Student: What kind of surface does the binder cover on this target, a helix-turn-helix transcriptional regulator from Azonexaceae?

Tutor: Mostly loops and strands, with a little helix. The structures and outcomes we discuss all come from computer prediction, and none is measured.

Student: Here is the target sequence: MTNNFLPETGFVREAQIIGRRGVTEEEAAHNREQIAKAVAAGDKKAISRARNKPTRARPPLPGVVPFSRCTWWNGVRSGKYPQPVKLGPNITAWRVEDIRALIDSIA

The starting design is a 78-residue minibinder: SSEEEQLEYLVEVTLAEMNRAGEENIESDAGFDRVFDLIYARIDEGYDLDELSPEDRREFRRQLRRAFRRVRRRRAAQ

Predicted starting complex, target first:
């Protein structure tokens, strides 16, 4: 029996493991407006600063472990946490069974 | 390769889920389209920020189709 955030088998991505903050439509719309203004002005610095801001609303994800992104990746790099697999171009995921085993080891 | 084996595993898991759900023609071309949609949705719950480029999505689809054909061939040989 799995919780609502992990499938029984297969793979999960980073956000399903450590969570991700939500983005309201208000924030997304603001970011879209700022990008449009920067593009219209030809302001390359403003475009660069805006490109990593979320432009679509999304709900928060609670994650299944209590680690920050920094803690998670430090642990992955050091071998403390499960190694990811590459499923394709820019698709990094973890086997669900490895994440489940990690969760069990923490309890 | 290790990556190819992981994609084949993912295809096998997805086909088993489709079969348990009673879906038909799961190994056909339409079956592949469904397999891709399920896999993409499952591993892309948070893709809104890191959405694959159209080119990366097409390459992933090609790699997955190759894995799907190998799984289908393996099942037919049983």
């Amino acid at each position: 029996m799995t919780n609502n955030f992990l499938p029984e088998t297969g793979f999960v991505r980073e956000a399903q493991i450590i969570g991700r903050r939500g983005v309201t439509e208000e924030e997304a719309a603001h970011n879209r407006e700022q990008i449009a203004k920067a593009v219209a002005a030809g302001d390359k610095k403003a475009i660069s600063r805006a490109r990593n801001k979320p432009t679509r609303a999304r709900p928060p994800l609670p994650g299944v472990v209590p680690f920050s992104r920094c803690t998670w990746w430090n642990g992955v790099r050091s071998g403390k946490y499960p190694q990811p697999v590459k499923l394709g171009p820019n698709i990094t995921a973890w086997r669900v069974e490895d994440i489940r085993a990690l969760i069990d080891s923490i309890a | 390769s290790s990556e190819e084996e992981q994609l084949e595993y993912l295809v096998e898991v997805t086909l088993a889920e489709m079969n348990r759900a009673g879906e038909e023609n799961i190994e056909s071309d339409a079956g592949f389209d469904r397999v891709f949609d399920l896999i993409y949705a499952r591993i892309d719950e948070g893709y809104d920020l890191d959405e694959l480029s159209p080119e990366d999505r097409r390459e992933f689809r090609r790699q997955l189709r190759r894995a799907f054909r190998r799984v289908r061939r393996r099942r037919a040989a049983q």

What happens to the binder with tyrosine in place of Val13 and glutamine in place of Asp50?

Tutor: The start, our first baseline, has no reliable placement on the target, so neither old residue has known partners. The pair is predicted to impair binding. The placement stays uncertain, leaving no contacts to explain why.

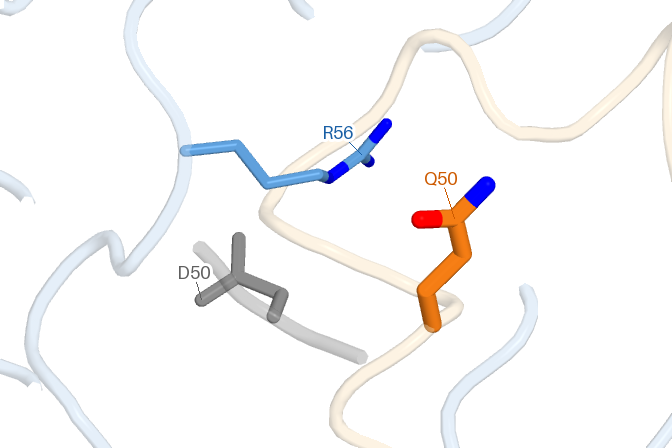
Glutamine in place of Asp50 near target Arg56, with the old binder overlaid on the new pose, the old side chain gray, the new one orange and target residues blue. In every panel, a dashed line is a polar contact in that particular model; the text follows the consensus of the predictions, so the two can differ.

Student: What about asparagine in place of Arg42, in helix 2, with alanine in place of the loop residue Leu52?

Tutor: The prediction is a less stable complex, again without a trustworthy pose.

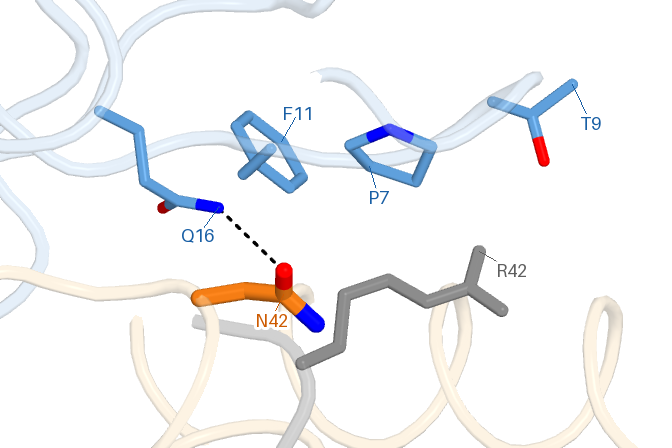
Asparagine in place of Arg42, with target Pro7, Thr9, Phe11 and Gln16.

Student: And glutamine in place of Arg42, with asparagine in place of Leu52?

Tutor: That is also predicted to impair binding, and the binder remains unsettled. Both designs remove a positive charge and a leucine together, so either loss could be responsible.

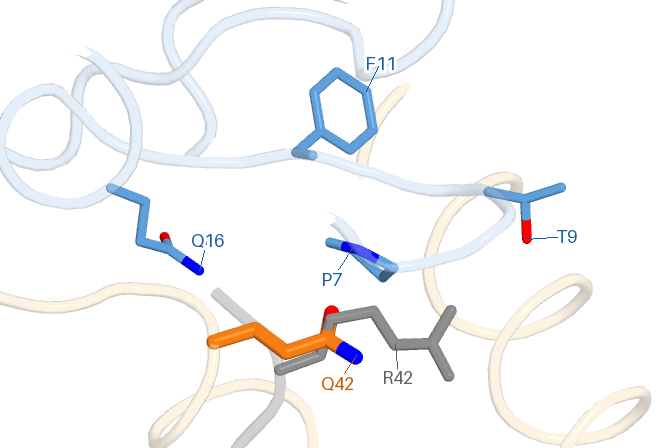
Glutamine in place of Arg42, with target Pro7, Thr9, Phe11 and Gln16.

Student: In helix 1, how about glutamate in place of Gln6 and tyrosine in place of Glu17?

Tutor: Together they are predicted to destabilize the complex. No dependable interface exists before or after.

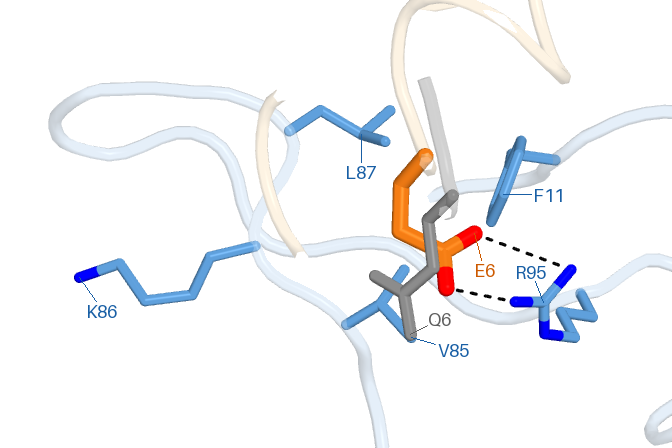
Glutamate in place of Gln6, with target Phe11, Val85, Leu87 and Arg95.

Student: Suppose we have phenylalanine in place of Glu17 and arginine in place of Leu49, in the loop.

Tutor: Predicted binding is impaired, and the pose is too uncertain to suggest a cause.

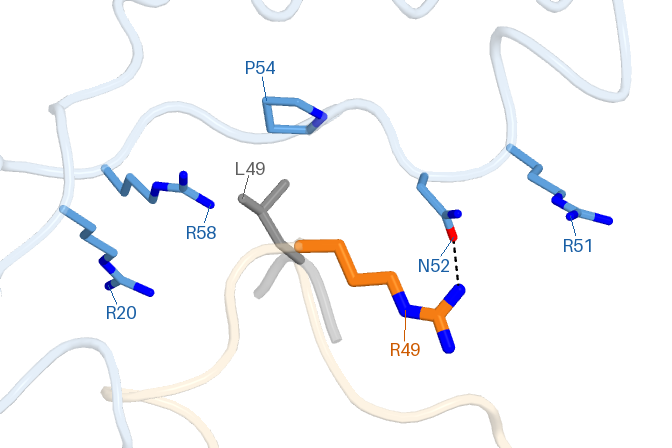
Arginine in place of Leu49, with target Arg20, Arg51, Pro54 and Arg58.

Student: What of phenylalanine in place of Tyr9, in helix 1, and lysine in place of Glu45, in helix 2?

Tutor: Dropping that hydroxyl and reversing that charge is predicted to destabilize the complex. The binder still finds no definite position, so the start remains the baseline.

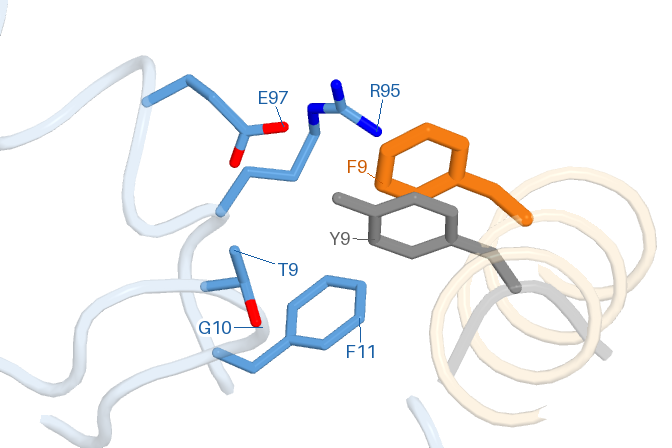
Phenylalanine in place of Tyr9, with target Thr9, Phe11, Arg95 and Glu97.

Student: What does leucine in place of Ile43 do, in helix 2?

Tutor: Ile43 has no assignable contacts. The substitution is predicted to improve binding greatly, and this design becomes the baseline. A confident pose appears, with Leu43 against the target's Arg13 and Leu87. Leucine branches farther from the backbone than isoleucine, which may suit both the helix and the fit against these side chains.

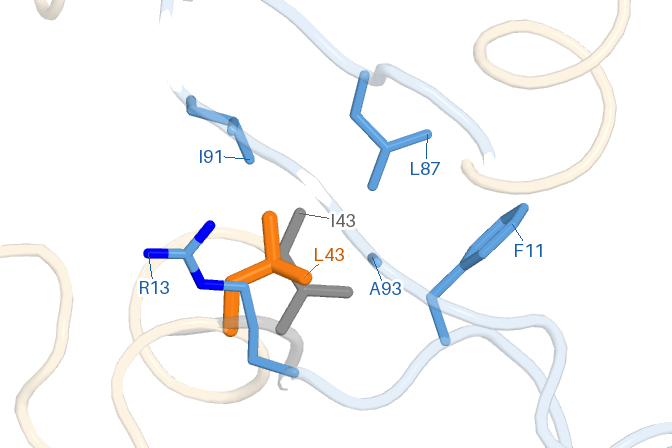
Leucine in place of Ile43, with target Phe11, Arg13, Leu87 and Ile91.

Student: How about phenylalanine in place of Tyr47, also in helix 2?

Tutor: Tyr47 lies against the target's Arg56, Arg58 and Pro59. Predicted binding is essentially unchanged, so the baseline stays. The phenylalanine rests on target Arg13, and its backbone hydrogen-bonds to Arg20 and Arg58. Other contacts are traded too, including the loss of a salt bridge between binder Asp48 and target Arg20. Gains and losses seem to cancel.

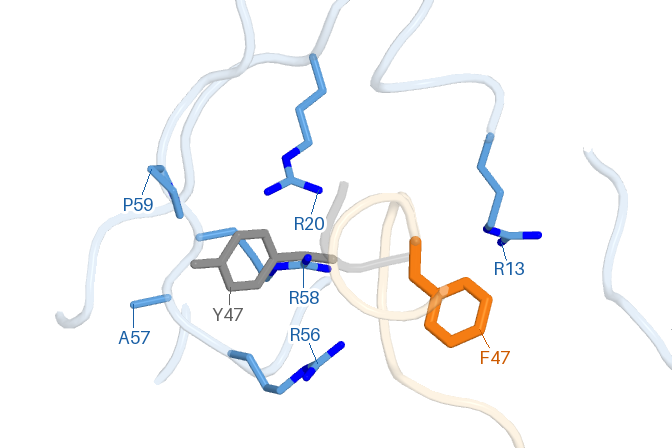
Phenylalanine in place of Tyr47, with target Arg13, Arg20, Arg56, Arg58 and Pro59.

Student: In the loop, what about serine in place of Asp50 and tyrosine in place of Leu52?

Tutor: Asp50 forms a salt bridge with target Arg56, and Leu52 nestles against Asn90 and Ile91. The pair is predicted to destabilize the complex. Ser50 only grazes Arg56, while Tyr52 touches Pro89 and Ile91 and hydrogen-bonds to the Pro89 backbone. The lost charge pair, the bulkier ring or both could be the cost.

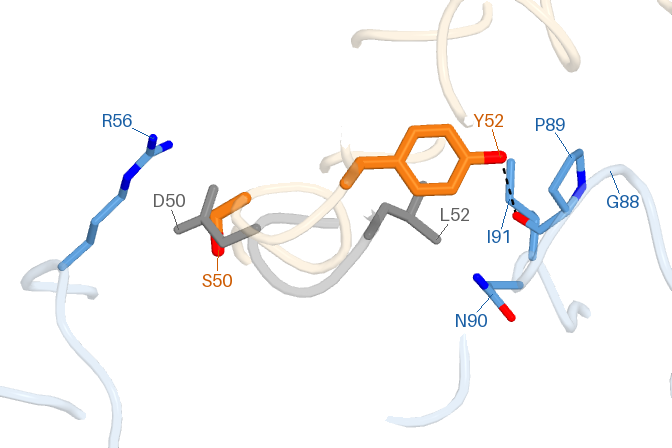
Tyrosine in place of Leu52 and serine in place of Asp50, with target Arg56, Pro89, Asn90 and Ile91.

Student: And phenylalanine in place of Val13?

Tutor: Val13, in helix 1, touches the target's Thr9. The substitution is predicted to impair binding. The ring meets the same threonine and gains no partner, so the contacts offer little explanation.

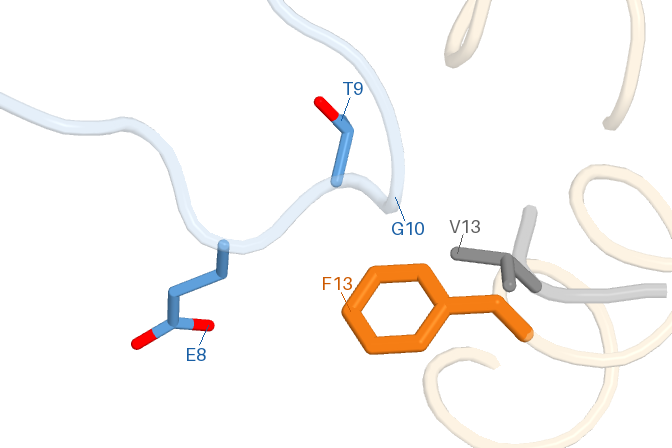
Phenylalanine in place of Val13, with target Glu8, Thr9 and Gly10.

Student: What if valine in place of Asp44 accompanies phenylalanine in place of Tyr47?

Tutor: In the baseline, Asp44 in helix 2 makes a salt bridge to target Arg56, and Tyr47 lies on Arg56, Arg58 and Pro59. This combination is predicted to stabilize the complex and is carried forward. Val44 has no lasting target contact, but Phe47 now sits among Phe11, Arg13 and Leu87, with a backbone hydrogen bond to Arg13. Binder Val13 gains target Gly10, while Leu43 leaves Leu87, and Tyr9 and Glu45 lose hydrogen bonds.

Since Phe47 alone makes no difference, Val44 appears to matter, perhaps by releasing the tie to Arg56 so that the ring can reach a more hydrophobic spot. Whether it would help alone is unknown.

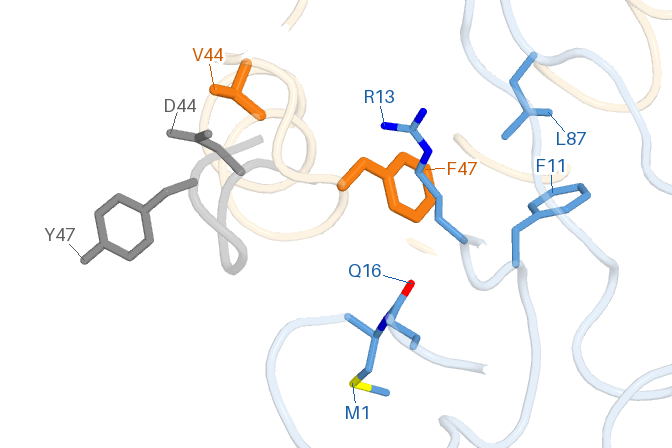
Phenylalanine in place of Tyr47 and valine in place of Asp44, with the old binder overlaid on the new pose and target Phe11, Arg13, Gln16 and Leu87.

Student: How does phenylalanine in place of Gln6 fare?

Tutor: Gln6 touches target Val85 and hydrogen-bonds to Arg95. A large destabilization of the complex is predicted, and the pose becomes unreliable. The ring cannot replace that hydrogen bond and may be too bulky here.

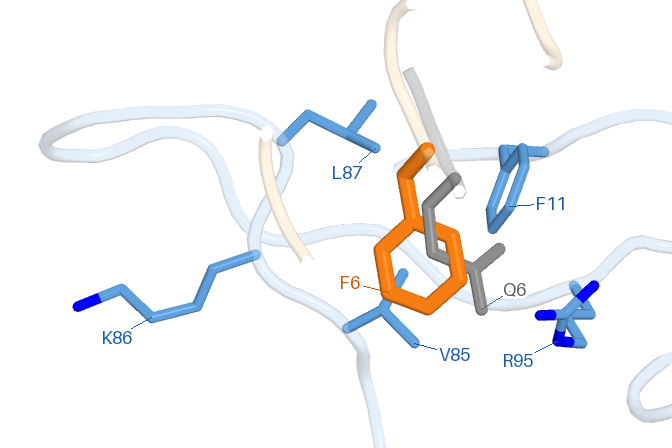
Phenylalanine in place of Gln6, with target Phe11, Val85, Leu87 and Arg95.

Student: In helix 3, what about glutamate in place of Asp56?

Tutor: The binder's Asp56 rests on target Pro89 and hydrogen-bonds to Asn90. Lengthening it is predicted to impair binding. Glutamate keeps both interactions, but binder Phe60 loses touch with target Leu87. The extra carbon may nudge helix 3 away from the hydrophobic surface.

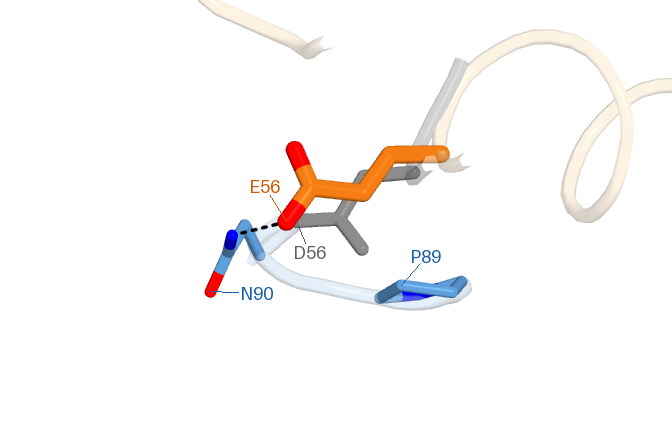
Glutamate in place of Asp56, with target Pro89 and Asn90.

Student: Consider leucine in place of Tyr9 and aspartate in place of Gly46.

Tutor: Tyr9 leans on target Phe11 and Arg95, while Gly46, in helix 2, just brushes Gln16. The complex is predicted to be destabilized. Leu9 keeps the same partners. The Asp46 backbone bonds to target Arg13, and binder Asp48 gains a salt bridge to it, but Phe47 loses its hydrogen bond there and Gln6 loses its bond to Arg95. The new bonds apparently fail to compensate.

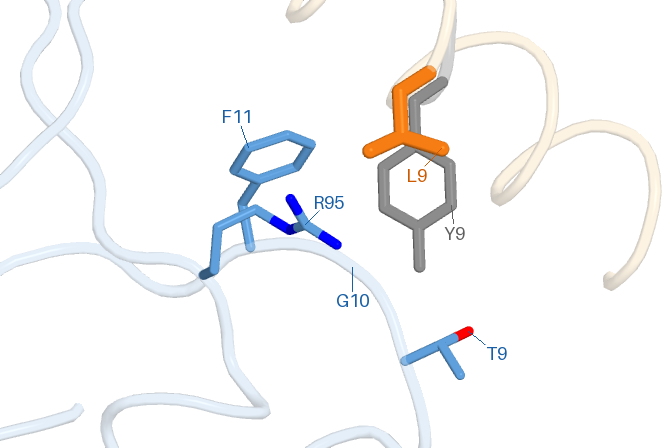
Leucine in place of Tyr9, with target Thr9, Gly10, Phe11 and Arg95.

Student: And glutamate in place of Leu49?

Tutor: This loop leucine contacts target Ile91. The substitution is predicted to impair binding. The binder shifts, leaving Glu49 barely within reach of Arg56. Leu43 regains contacts with target Arg13 and Leu87, but Phe47 loses Phe11 and its bond to Arg13. A charged side chain is probably a poor partner for isoleucine, so the loop loses a foothold.

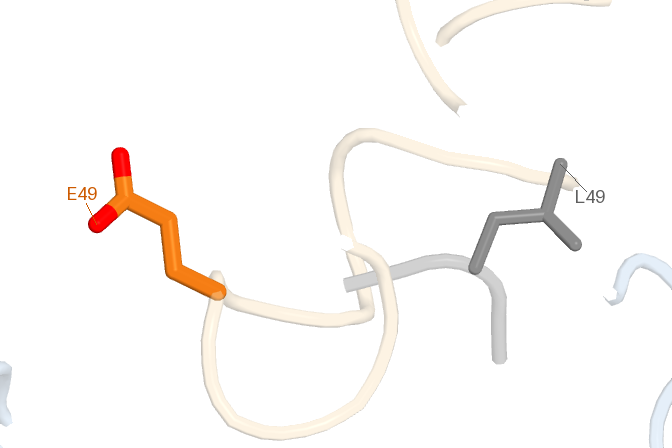
Glutamate in place of Leu49, with the old binder overlaid on the new pose and no target residue close enough to draw.

Student: What about methionine in place of Leu7 with tyrosine in place of Leu52?

Tutor: Leu7, in helix 1, skims target Leu87, and Leu52 sits on Asn90 and Ile91. Predicted binding is severely impaired, and no credible pose remains. Both designs containing Tyr52 fall short, which casts suspicion on the ring, but each also carries another substitution.

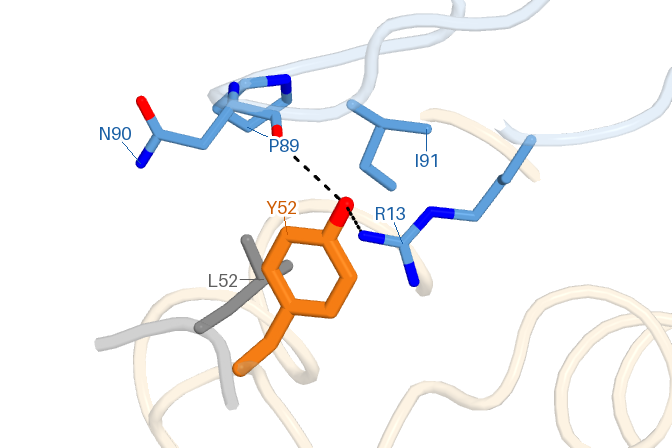
Tyrosine in place of Leu52, with target Arg13, Pro89, Asn90 and Ile91.

Student: What does leucine in place of Phe60 do?

Tutor: From helix 3, Phe60 spans the target's Leu87 and Ile91. The substitution is predicted to destabilize the complex sharply, and the binder loses its defined placement. Leucine is hydrophobic too, so the ring's size and flat shape are probably what this patch needs.

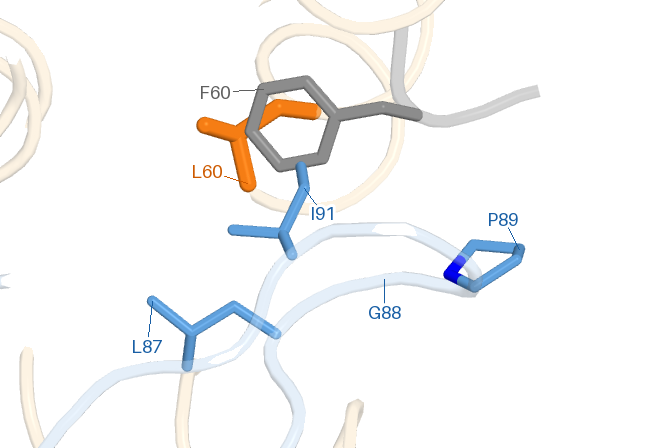
Leucine in place of Phe60, with target Leu87, Gly88, Pro89 and Ile91.

Student: And aspartate in place of Gly46 by itself?

Tutor: Gly46 has only its faint contact with target Gln16. Aspartate is predicted to impair binding even without Leu9. Again the Asp46 backbone and Asp48 engage target Arg13, while Phe47 loses both its hydrogen bond and its packing there. Glycine may allow the local shape that seats Phe47.

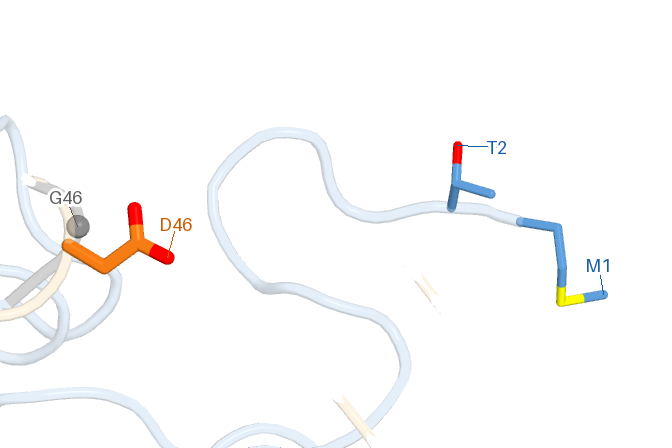
Aspartate in place of Gly46, with target Met1 and Thr2.

Student: What about glutamine in place of Glu3 and aspartate in place of Gln6?

Tutor: In helix 1, Glu3 touches target Lys86, while Gln6 contacts Val85 and hydrogen-bonds to Arg95. The pair is predicted to improve binding and becomes the baseline. Gln3 lies against Leu87 and hydrogen-bonds to its backbone. Asp6 touches Phe11 and forms a salt bridge with Arg95.

An amide can donate a hydrogen bond where glutamate cannot, and a carboxylate complements arginine, so either substitution could contribute. Glu6 shows no such benefit earlier, but it is longer and comes with Tyr17 in a binder lacking a settled pose.

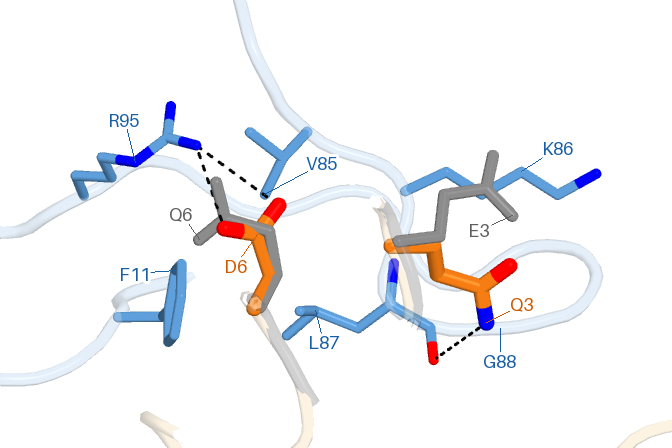
Aspartate in place of Gln6 and glutamine in place of Glu3, with target Phe11, Lys86, Leu87 and Arg95.

Student: Which design is best overall?

Tutor: This one, with Gln3, Asp6, Leu43, Val44 and Phe47. It has a confident modelled interface and is predicted to bind far better than the start. Its sequence is: SSQEEDLEYLVEVTLAEMNRAGEENIESDAGFDRVFDLIYARLVEGFDLDELSPEDRREFRRQLRRAFRRVRRRRAAQ

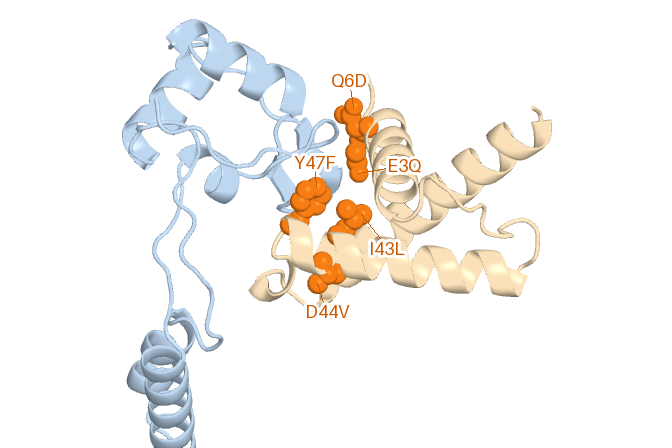
The whole final complex, with the target pale blue, the binder pale orange and side chains that differ from the start as orange spheres.

Student: So what does this target want from a binder?

Tutor: The predictions favor hydrophobic cover for the target's Phe11, Leu87 and Ile91. On the binder, Phe47 reaches Phe11 and Leu87, Phe60 bridges Leu87 and Ile91, and Leu49 and Leu52 meet Ile91, with Leu7, Tyr9 and Leu10 adding support. Leucine is favored over isoleucine at 43, although it ends up without a steady target contact, and valine at 44 is favored alongside Phe47.

Around that core, the favored design pairs binder Asp6 with target Arg95 and Asp48 with Arg20, and has Gln3 bonding to the Leu87 backbone and the short Asp56 to Asn90. The predictions argue against phenylalanine at binder positions 6 or 13, aspartate at 46, glutamate at 49 or 56, leucine at 60 and, less certainly, tyrosine at 52. Despite the target's many arginines, an added acid is disfavored where it disturbs the hydrophobic packing.